The starting design is a 72-residue helical minibinder set against sirohydrochlorin ferrochelatase from flowering plants.

Target: MLESLSLPPQNALKRGNHGSSVGEFRANPDRTLPKSVKLHRVPSRTKYVPTRSLSITGNGGVTKSLRGVGSRDGVIIVDHGSRRRESNLLLNEFVAMFRERSGYPIVEPAHMELAEPSIKDAFGLCVQQGAQRVIVSPFFLFPGRHWNQDIPSLTAEAAKEHPDVAYIVTAPLGLHELLVDVMNDRIEHCLRHAQGDADECAVCAGTGKCRLY

Starting binder: QYLNEDGELTASGLNRLRVAIQRGDLSYAEFQYYKAIIREFLARNAGVLSSRYLTPDYERVFARADERYAAQ

Backbone model:
Amino acid sequence: MLESLSLPPQNALKRGNHGSSVGEFRANPDRTLPKSVKLHRVPSRTKYVPTRSLSITGNGGVTKSLRGVGSRDGVIIVDHGSRRRESNLLLNEFVAMFRERSGYPIVEPAHMELAEPSIKDAFGLCVQQGAQRVIVSPFFLFPGRHWNQDIPSLTAEAAKEHPDVAYIVTAPLGLHELLVDVMNDRIEHCLRHAQGDADECAVCAGTGKCRLY
Amino acid sequence: QYLNEDGELTASGLNRLRVAIQRGDLSYAEFQYYKAIIREFLARNAGVLSSRYLTPDYERVFARADERYAAQ
């Protein structure tokens, strides 16, 4: 039963799961973000790494900063909005998580419709915090009319009140390979919980939903 | 300004208060008043929110503001 090395060297793949892991760990049980975020750096995986902004000030030189998110950037994370207050509050929780993990100083939620804050409200709040560039990031799984038309239109309207502030609307989450990893992590964790091999994740905790029927 | 017509804190008011506290836009009395309201709001909604990110986010904002007022 103990094969030679077969130890699941990879399996534990961590598959990202966390608790257990990812890379070489080597003895790392936990696991961590497997994770694409486990301490290794590869250029193609620099997403979510805190932005490096370098300001080069020189006599007669040009001031440059790296093209990441800096202290004069406001990030708006926007969803559709819901008549359900609880759903809208969950976006606040995600934004707080995003602030903590990204380190970005200005991050605000917005709803495209049905709830406040609107994109206009969030845009103004970013400017009030010192943003000179606003980055509107759609929290949608797939491209559609909202990304193609509605959010750009609402953002352009909001920007009219702040003519000296630049803006960009980024791609939605879409068919991103990292979403496959997230989904698999959820599947594996819930299956381990159902087998008695792990505690409930924070989402399932106390609900009783994560079990075999 | 931060509360709706029924005197209840809204999600938009919550966000605007965080920024106002961070910027030092409130008097000390206003800060204490709204801090208590935010704490009650977060506690009342703890069954919906995980309390892992949003509550600590606000407690850090409060701690920094407390330091600022103490230095005055």

The binder's first helix lies along the target's Pro109, Pro117, Leu125 and Gln129. Its second helix, a loop and its third helix follow the target helix running from Arg85 to Glu100. All structures and binding changes here are computed, not measured. Each round tests a pair of swaps on the incumbent, the best design so far.

Round one combines Val48→Ala and Leu54→Met, and predicted binding is impaired relative to the starting design. In a shifted pose, the smaller Ala48 loses valine's contact with the target's Glu86. Met54 keeps a backbone hydrogen bond to the target's Glu93 but leaves Ala96. Either loss of packing could be responsible.

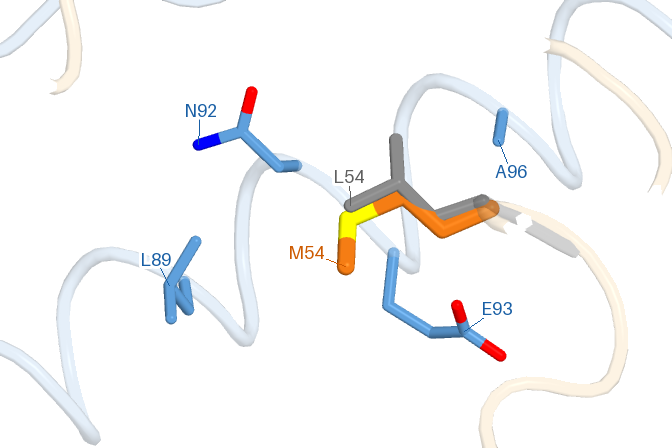
Leu54→Met near the target's Leu89, Asn92, Glu93 and Ala96, with the old side chain gray, the new one orange and target residues blue. Here and below, any dashes link polar atoms that lie close in one sampled model; the text counts only contacts that most of the models share.

Carrying Ala11→Leu and Arg23→Met, the binder is expected to attach more firmly. Alanine only grazed the target, whereas Leu11 rests against its Asn88 and Leu89, plausibly burying more nonpolar surface. Met23 gives up arginine's hydrogen bond to the backbone of the target's Gln128, but the pose adjusts and the binder's Gln22 bonds to Gln129. Both swaps enter the incumbent.

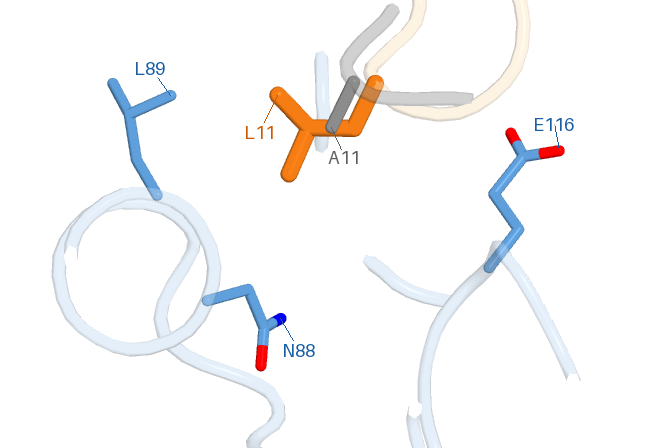
Ala11→Leu beside the target's Asn88, Leu89 and Glu116.

The Arg18→Met, Leu49→Asp variant is predicted to associate far less readily than the incumbent. It finds no reliable placement, so only the old contacts offer clues. Arg18 formed a salt bridge with the target's Glu108, which methionine cannot do. Leu49 covered the target's Leu89, and aspartate would bring a negative charge to that greasy patch, close to Glu93.

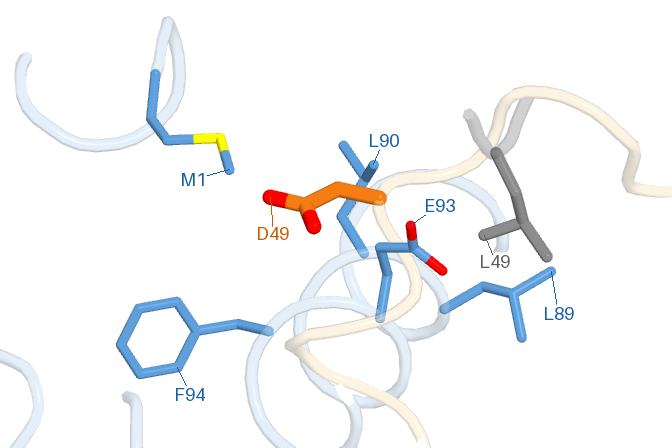
Leu49→Asp overlaid on the earlier pose, near the target's Leu89, Leu90 and Glu93.

Once Asn15→Glu and Arg16→Ile are introduced, the design becomes a much weaker predicted binder. Its position on the target is again uncertain. Asn15 had hydrogen-bonded to the target's Asn92 and touched Pro109, while Arg16 lay against Leu125. Adding an acid and removing a base may suit this surface poorly, given the target's nearby Glu108 and Asp121.

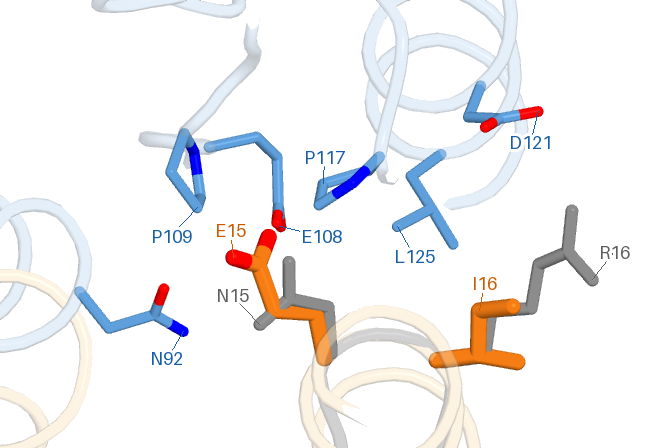
Asn15→Glu and Arg16→Ile overlaid on the earlier pose, among the target's Asn92, Glu108, Pro109, Asp121 and Leu125.

With Glu40→Lys and Arg52→Asn, predicted binding is essentially unchanged, and the incumbent stays. Position 40 has no lasting contact in either form. Position 52 bonds to the target's Glu93 through its backbone, which asparagine does as well as arginine. The binder's Asn15 and Gln22 lose their hydrogen bonds at no evident net cost.

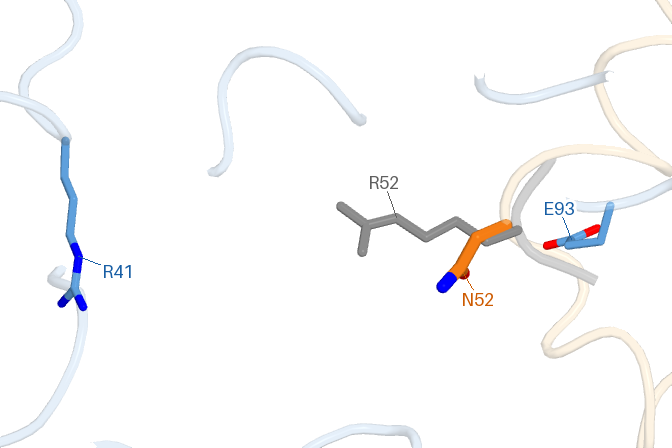
Arg52→Asn with the target's Arg41 and Glu93.

Round six brings Glu5→Ala and Leu49→Ile, and the binder is expected to hold more firmly. Position 5 stays clear of the target. In an adjusted pose, Ile49 keeps leucine's contact with the target's Leu89 and also reaches Glu93. Branching nearer the backbone may improve the fit, although removing an acid at position 5 could contribute. This variant becomes the incumbent.

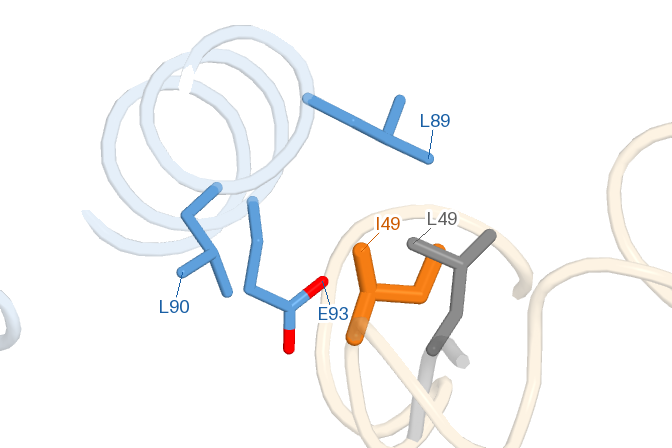
Leu49→Ile against the target's Leu89, Leu90 and Glu93.

The variant with Phe41→Ile and Ser51→Asp is predicted to associate much less readily, and no dependable pose emerges. Phe41 had laid its ring against the target's Leu89, which the shorter isoleucine may not reach. Ser51 sat just within touch of the target's Glu93, where an aspartate could be repelled.

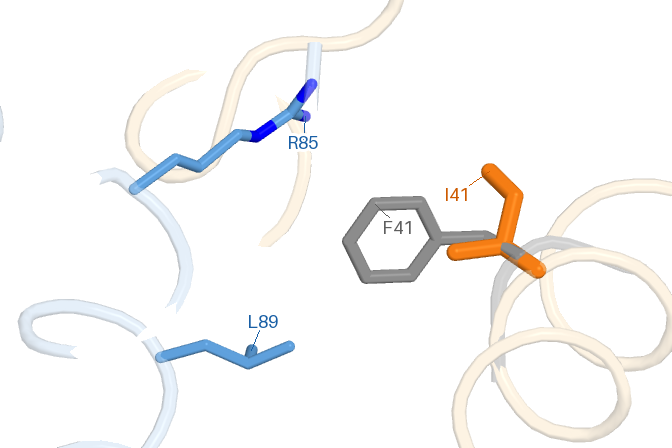
Phe41→Ile overlaid on the earlier pose, by the target's Arg85 and Leu89.

Asp25→Lys and Pro56→Val make a weaker binder in the prediction. Asp25 only brushed the target's Gln128, and neither new residue makes a stable contact, so the local changes explain little. The pose moves, restoring a salt bridge between the binder's Arg18 and the target's Glu108 that had lapsed, but costing Asn15 and Gln22 their hydrogen bonds.

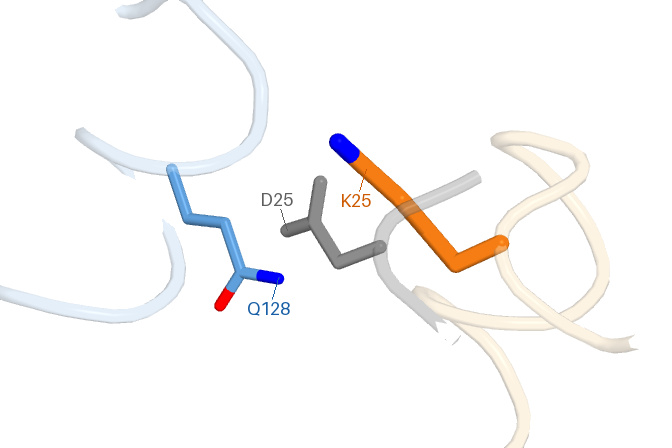
Asp25→Lys near the target's Gln128.

Carrying Val19→Lys and Val48→Arg, the binder is severely impaired in predicted binding and cannot be placed with confidence. Val19 had nestled among the target's Leu125, Gln128 and Gln129, and Val48 against Glu86. Long, charged side chains probably fit these close quarters badly, even though arginine could in principle pair with glutamate.

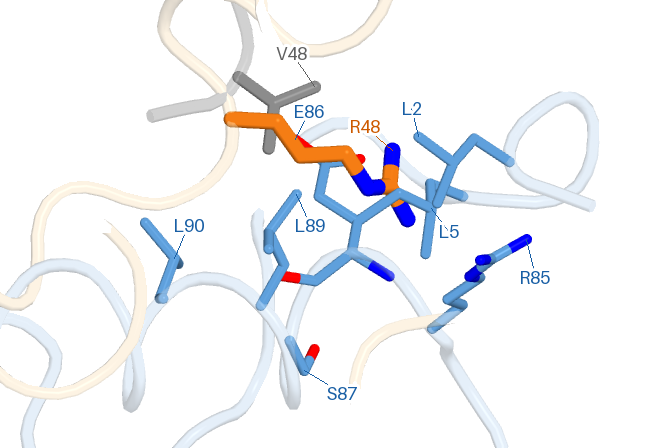
Val48→Arg overlaid on the earlier pose, near the target's Arg85, Glu86, Leu89 and Leu90.

With Gln22→Ile and Leu54→Phe, the binder is expected to attach far less firmly. Isoleucine cannot make glutamine's hydrogen bond to the target's Gln129. Phe54 meets the target's Leu89 but leaves Ala96, and in the altered pose the binder's Asn15 loses its bond to Asn92. As with methionine, being hydrophobic does not appear enough to replace leucine here.

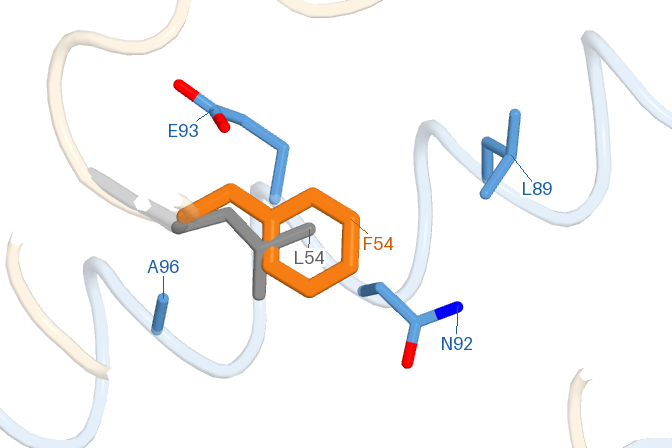
Leu54→Phe among the target's Leu89, Asn92, Glu93 and Ala96.

The Leu11→Glu, Ser50→His variant is predicted to associate less readily than the incumbent. Yet Glu11 touches more of the target than leucine did, and hydrogen-bonds to its Asn92 and His111. His50 trades serine's bond to the target's Glu93 for one to the backbone of Ala202, while the binder's Ile49 slips off Glu93. The new bonds may not repay the cost of stripping water from a carboxylate.

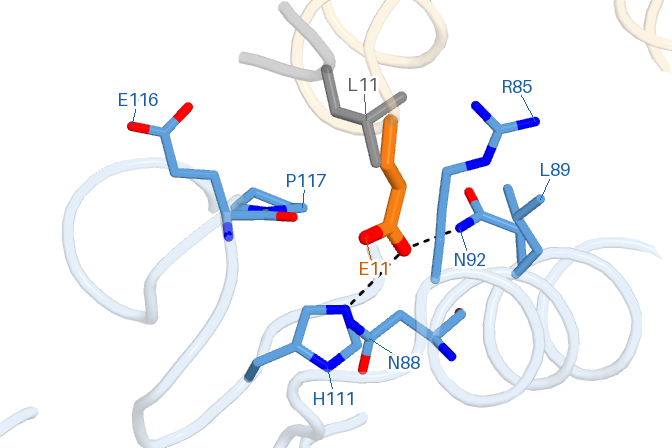
Leu11→Glu among the target's Asn88, Leu89, Asn92, His111 and Pro117.

Once Ala29→Glu and Asp57→Glu are introduced, the design becomes a tighter predicted binder. Position 29 remains out of contact. Glu57 preserves the salt bridge to the target's Arg99 and, being a carbon longer, also lies against that arginine. The binder resettles: the backbones of Leu11 and Ser12 bond to the target's Glu116 and Arg18 regains Glu108, though Gln22 releases Gln129. Both swaps are carried forward.

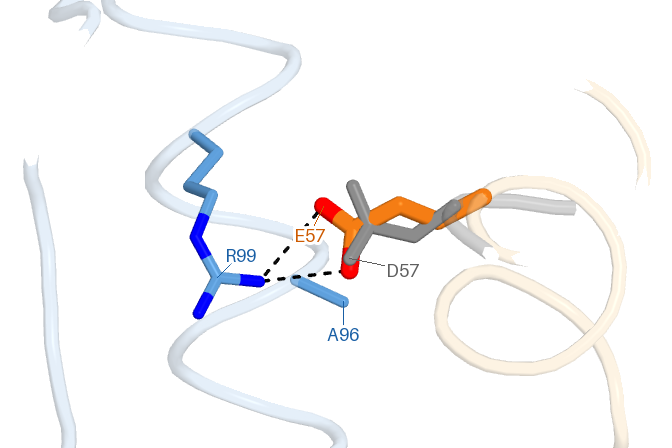
Asp57→Glu beside the target's Ala96 and Arg99.

Tyr53→Gly with Arg64→Ala leaves predicted binding about the same, so the incumbent stands. Tyrosine had spread across the target's Glu93, Ala96, Met97 and Glu100, whereas glycine retains only the backbone bond to Glu93. Position 64 has no stable contact either way. The binder's Ser50 gains a backbone bond to Glu93, but its first helix loses hydrogen bonds, and the contacts do not explain why so much loss is tolerated.

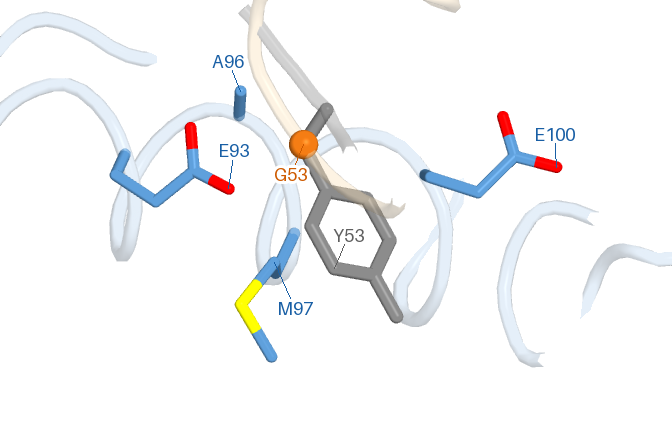
Tyr53→Gly over the target's Glu93, Ala96, Met97 and Glu100.

Carrying Leu11→Phe and Phe41→Pro, the binder is expected to hold much less firmly. Phe11 still meets the target's Asn88 and Leu89 and adds Asn92, but its backbone bond to Glu116 disappears. Pro41 abandons the target's Leu89 and, lacking a backbone NH, may also distort the second helix.

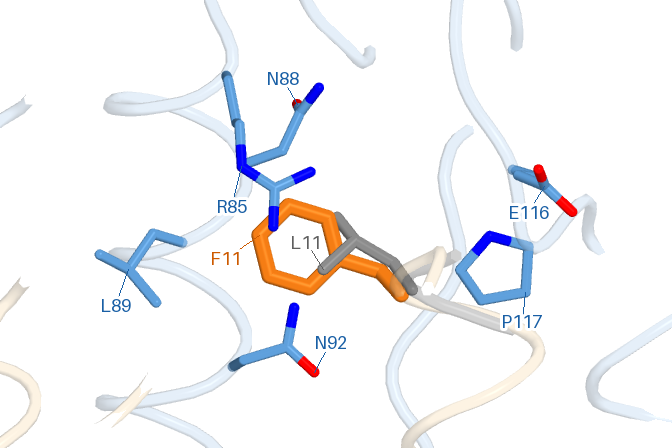
Leu11→Phe near the target's Asn88, Leu89, Asn92 and Glu116.

The variant bearing Ile49→Phe and Leu54→Lys is predicted to associate far less readily. Phe49 touches the target's Leu89 and Glu93, but Lys54 keeps only its backbone bond, losing leucine's packing along Asn92, Glu93 and Ala96. The binder's neighboring Tyr53 also comes away from Glu93 and Ala96, suggesting that this whole stretch is unseated.

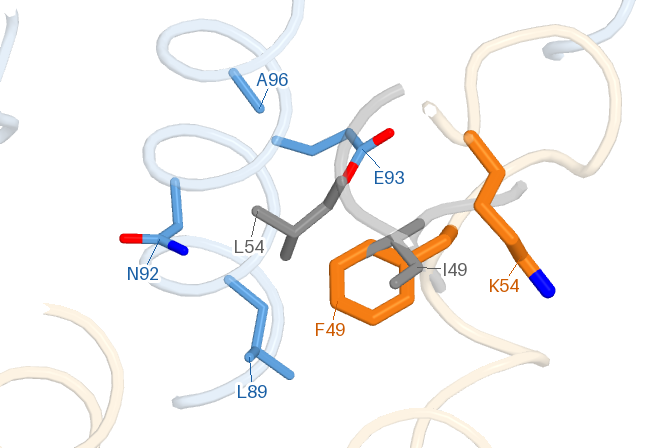
Ile49→Phe and Leu54→Lys along the target's Leu89, Asn92, Glu93 and Ala96.

With Ser12→Thr and Ser50→Ala, the design is predicted to be neither appreciably tighter nor weaker, and the incumbent is kept. Thr12 adds a side-chain hydrogen bond to the target's Glu116 and exchanges contact with Pro117 for Asp121. The binder's Arg16 leaves Leu125 for a salt bridge with Asp121, so gains and losses may cancel. Ala50 merely skims the target's Glu93, as serine did by this stage.

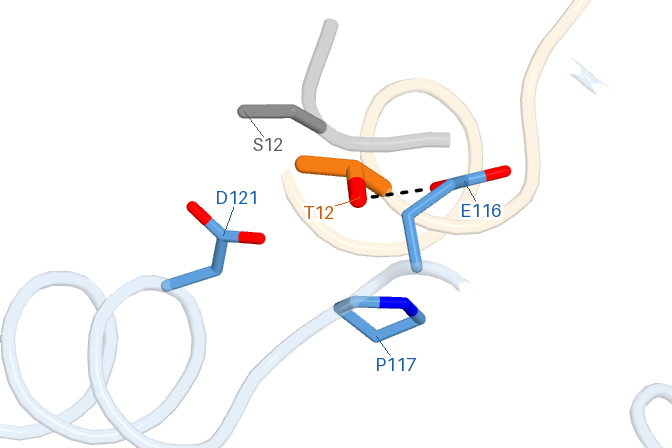
Ser12→Thr beside the target's Glu116, Pro117 and Asp121.

The best design overall is the round-twelve incumbent, carrying Glu5→Ala, Ala11→Leu, Arg23→Met, Ala29→Glu, Leu49→Ile and Asp57→Glu. It is predicted to bind far better than the start, with a confidently modelled interface.

Final binder: QYLNADGELTLSGLNRLRVAIQMGDLSYEEFQYYKAIIREFLARNAGVISSRYLTPEYERVFARADERYAAQ

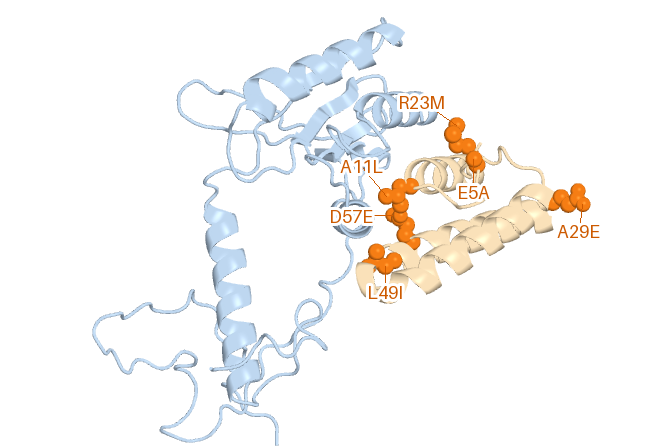
The final complex, with the target pale blue, the binder pale orange and the changed side chains as orange spheres.

Because the swaps came in pairs, no position's contribution is isolated. Taken together, however, the predictions favor a nonpolar cover for the target's Leu89: leucine at binder position 11, phenylalanine at 41 and isoleucine at 49. They favor compact valines at 19, against the target's Leu125, and at 48, against Glu86. Leucine suits position 54, where every replacement tried lost contact with the target's Ala96 and belonged to a weaker predicted binder.

Around this core, the favored polar pairings are the binder's Asn15 with the target's Asn92, Arg18 with Glu108, and Glu57 with Arg99, while Arg16 lies along Leu125. Backbone hydrogen bonds to the target's Glu93 and Glu116 complete the interface, and the side chains at binder positions 12, 50, 52 and 53 appear more negotiable. The predictions argue against putting charges in the nonpolar positions, new acids beside the target's Glu93 or Glu108, or proline within the second helix, and against assuming that extra bulk or extra hydrogen bonds mean a better fit.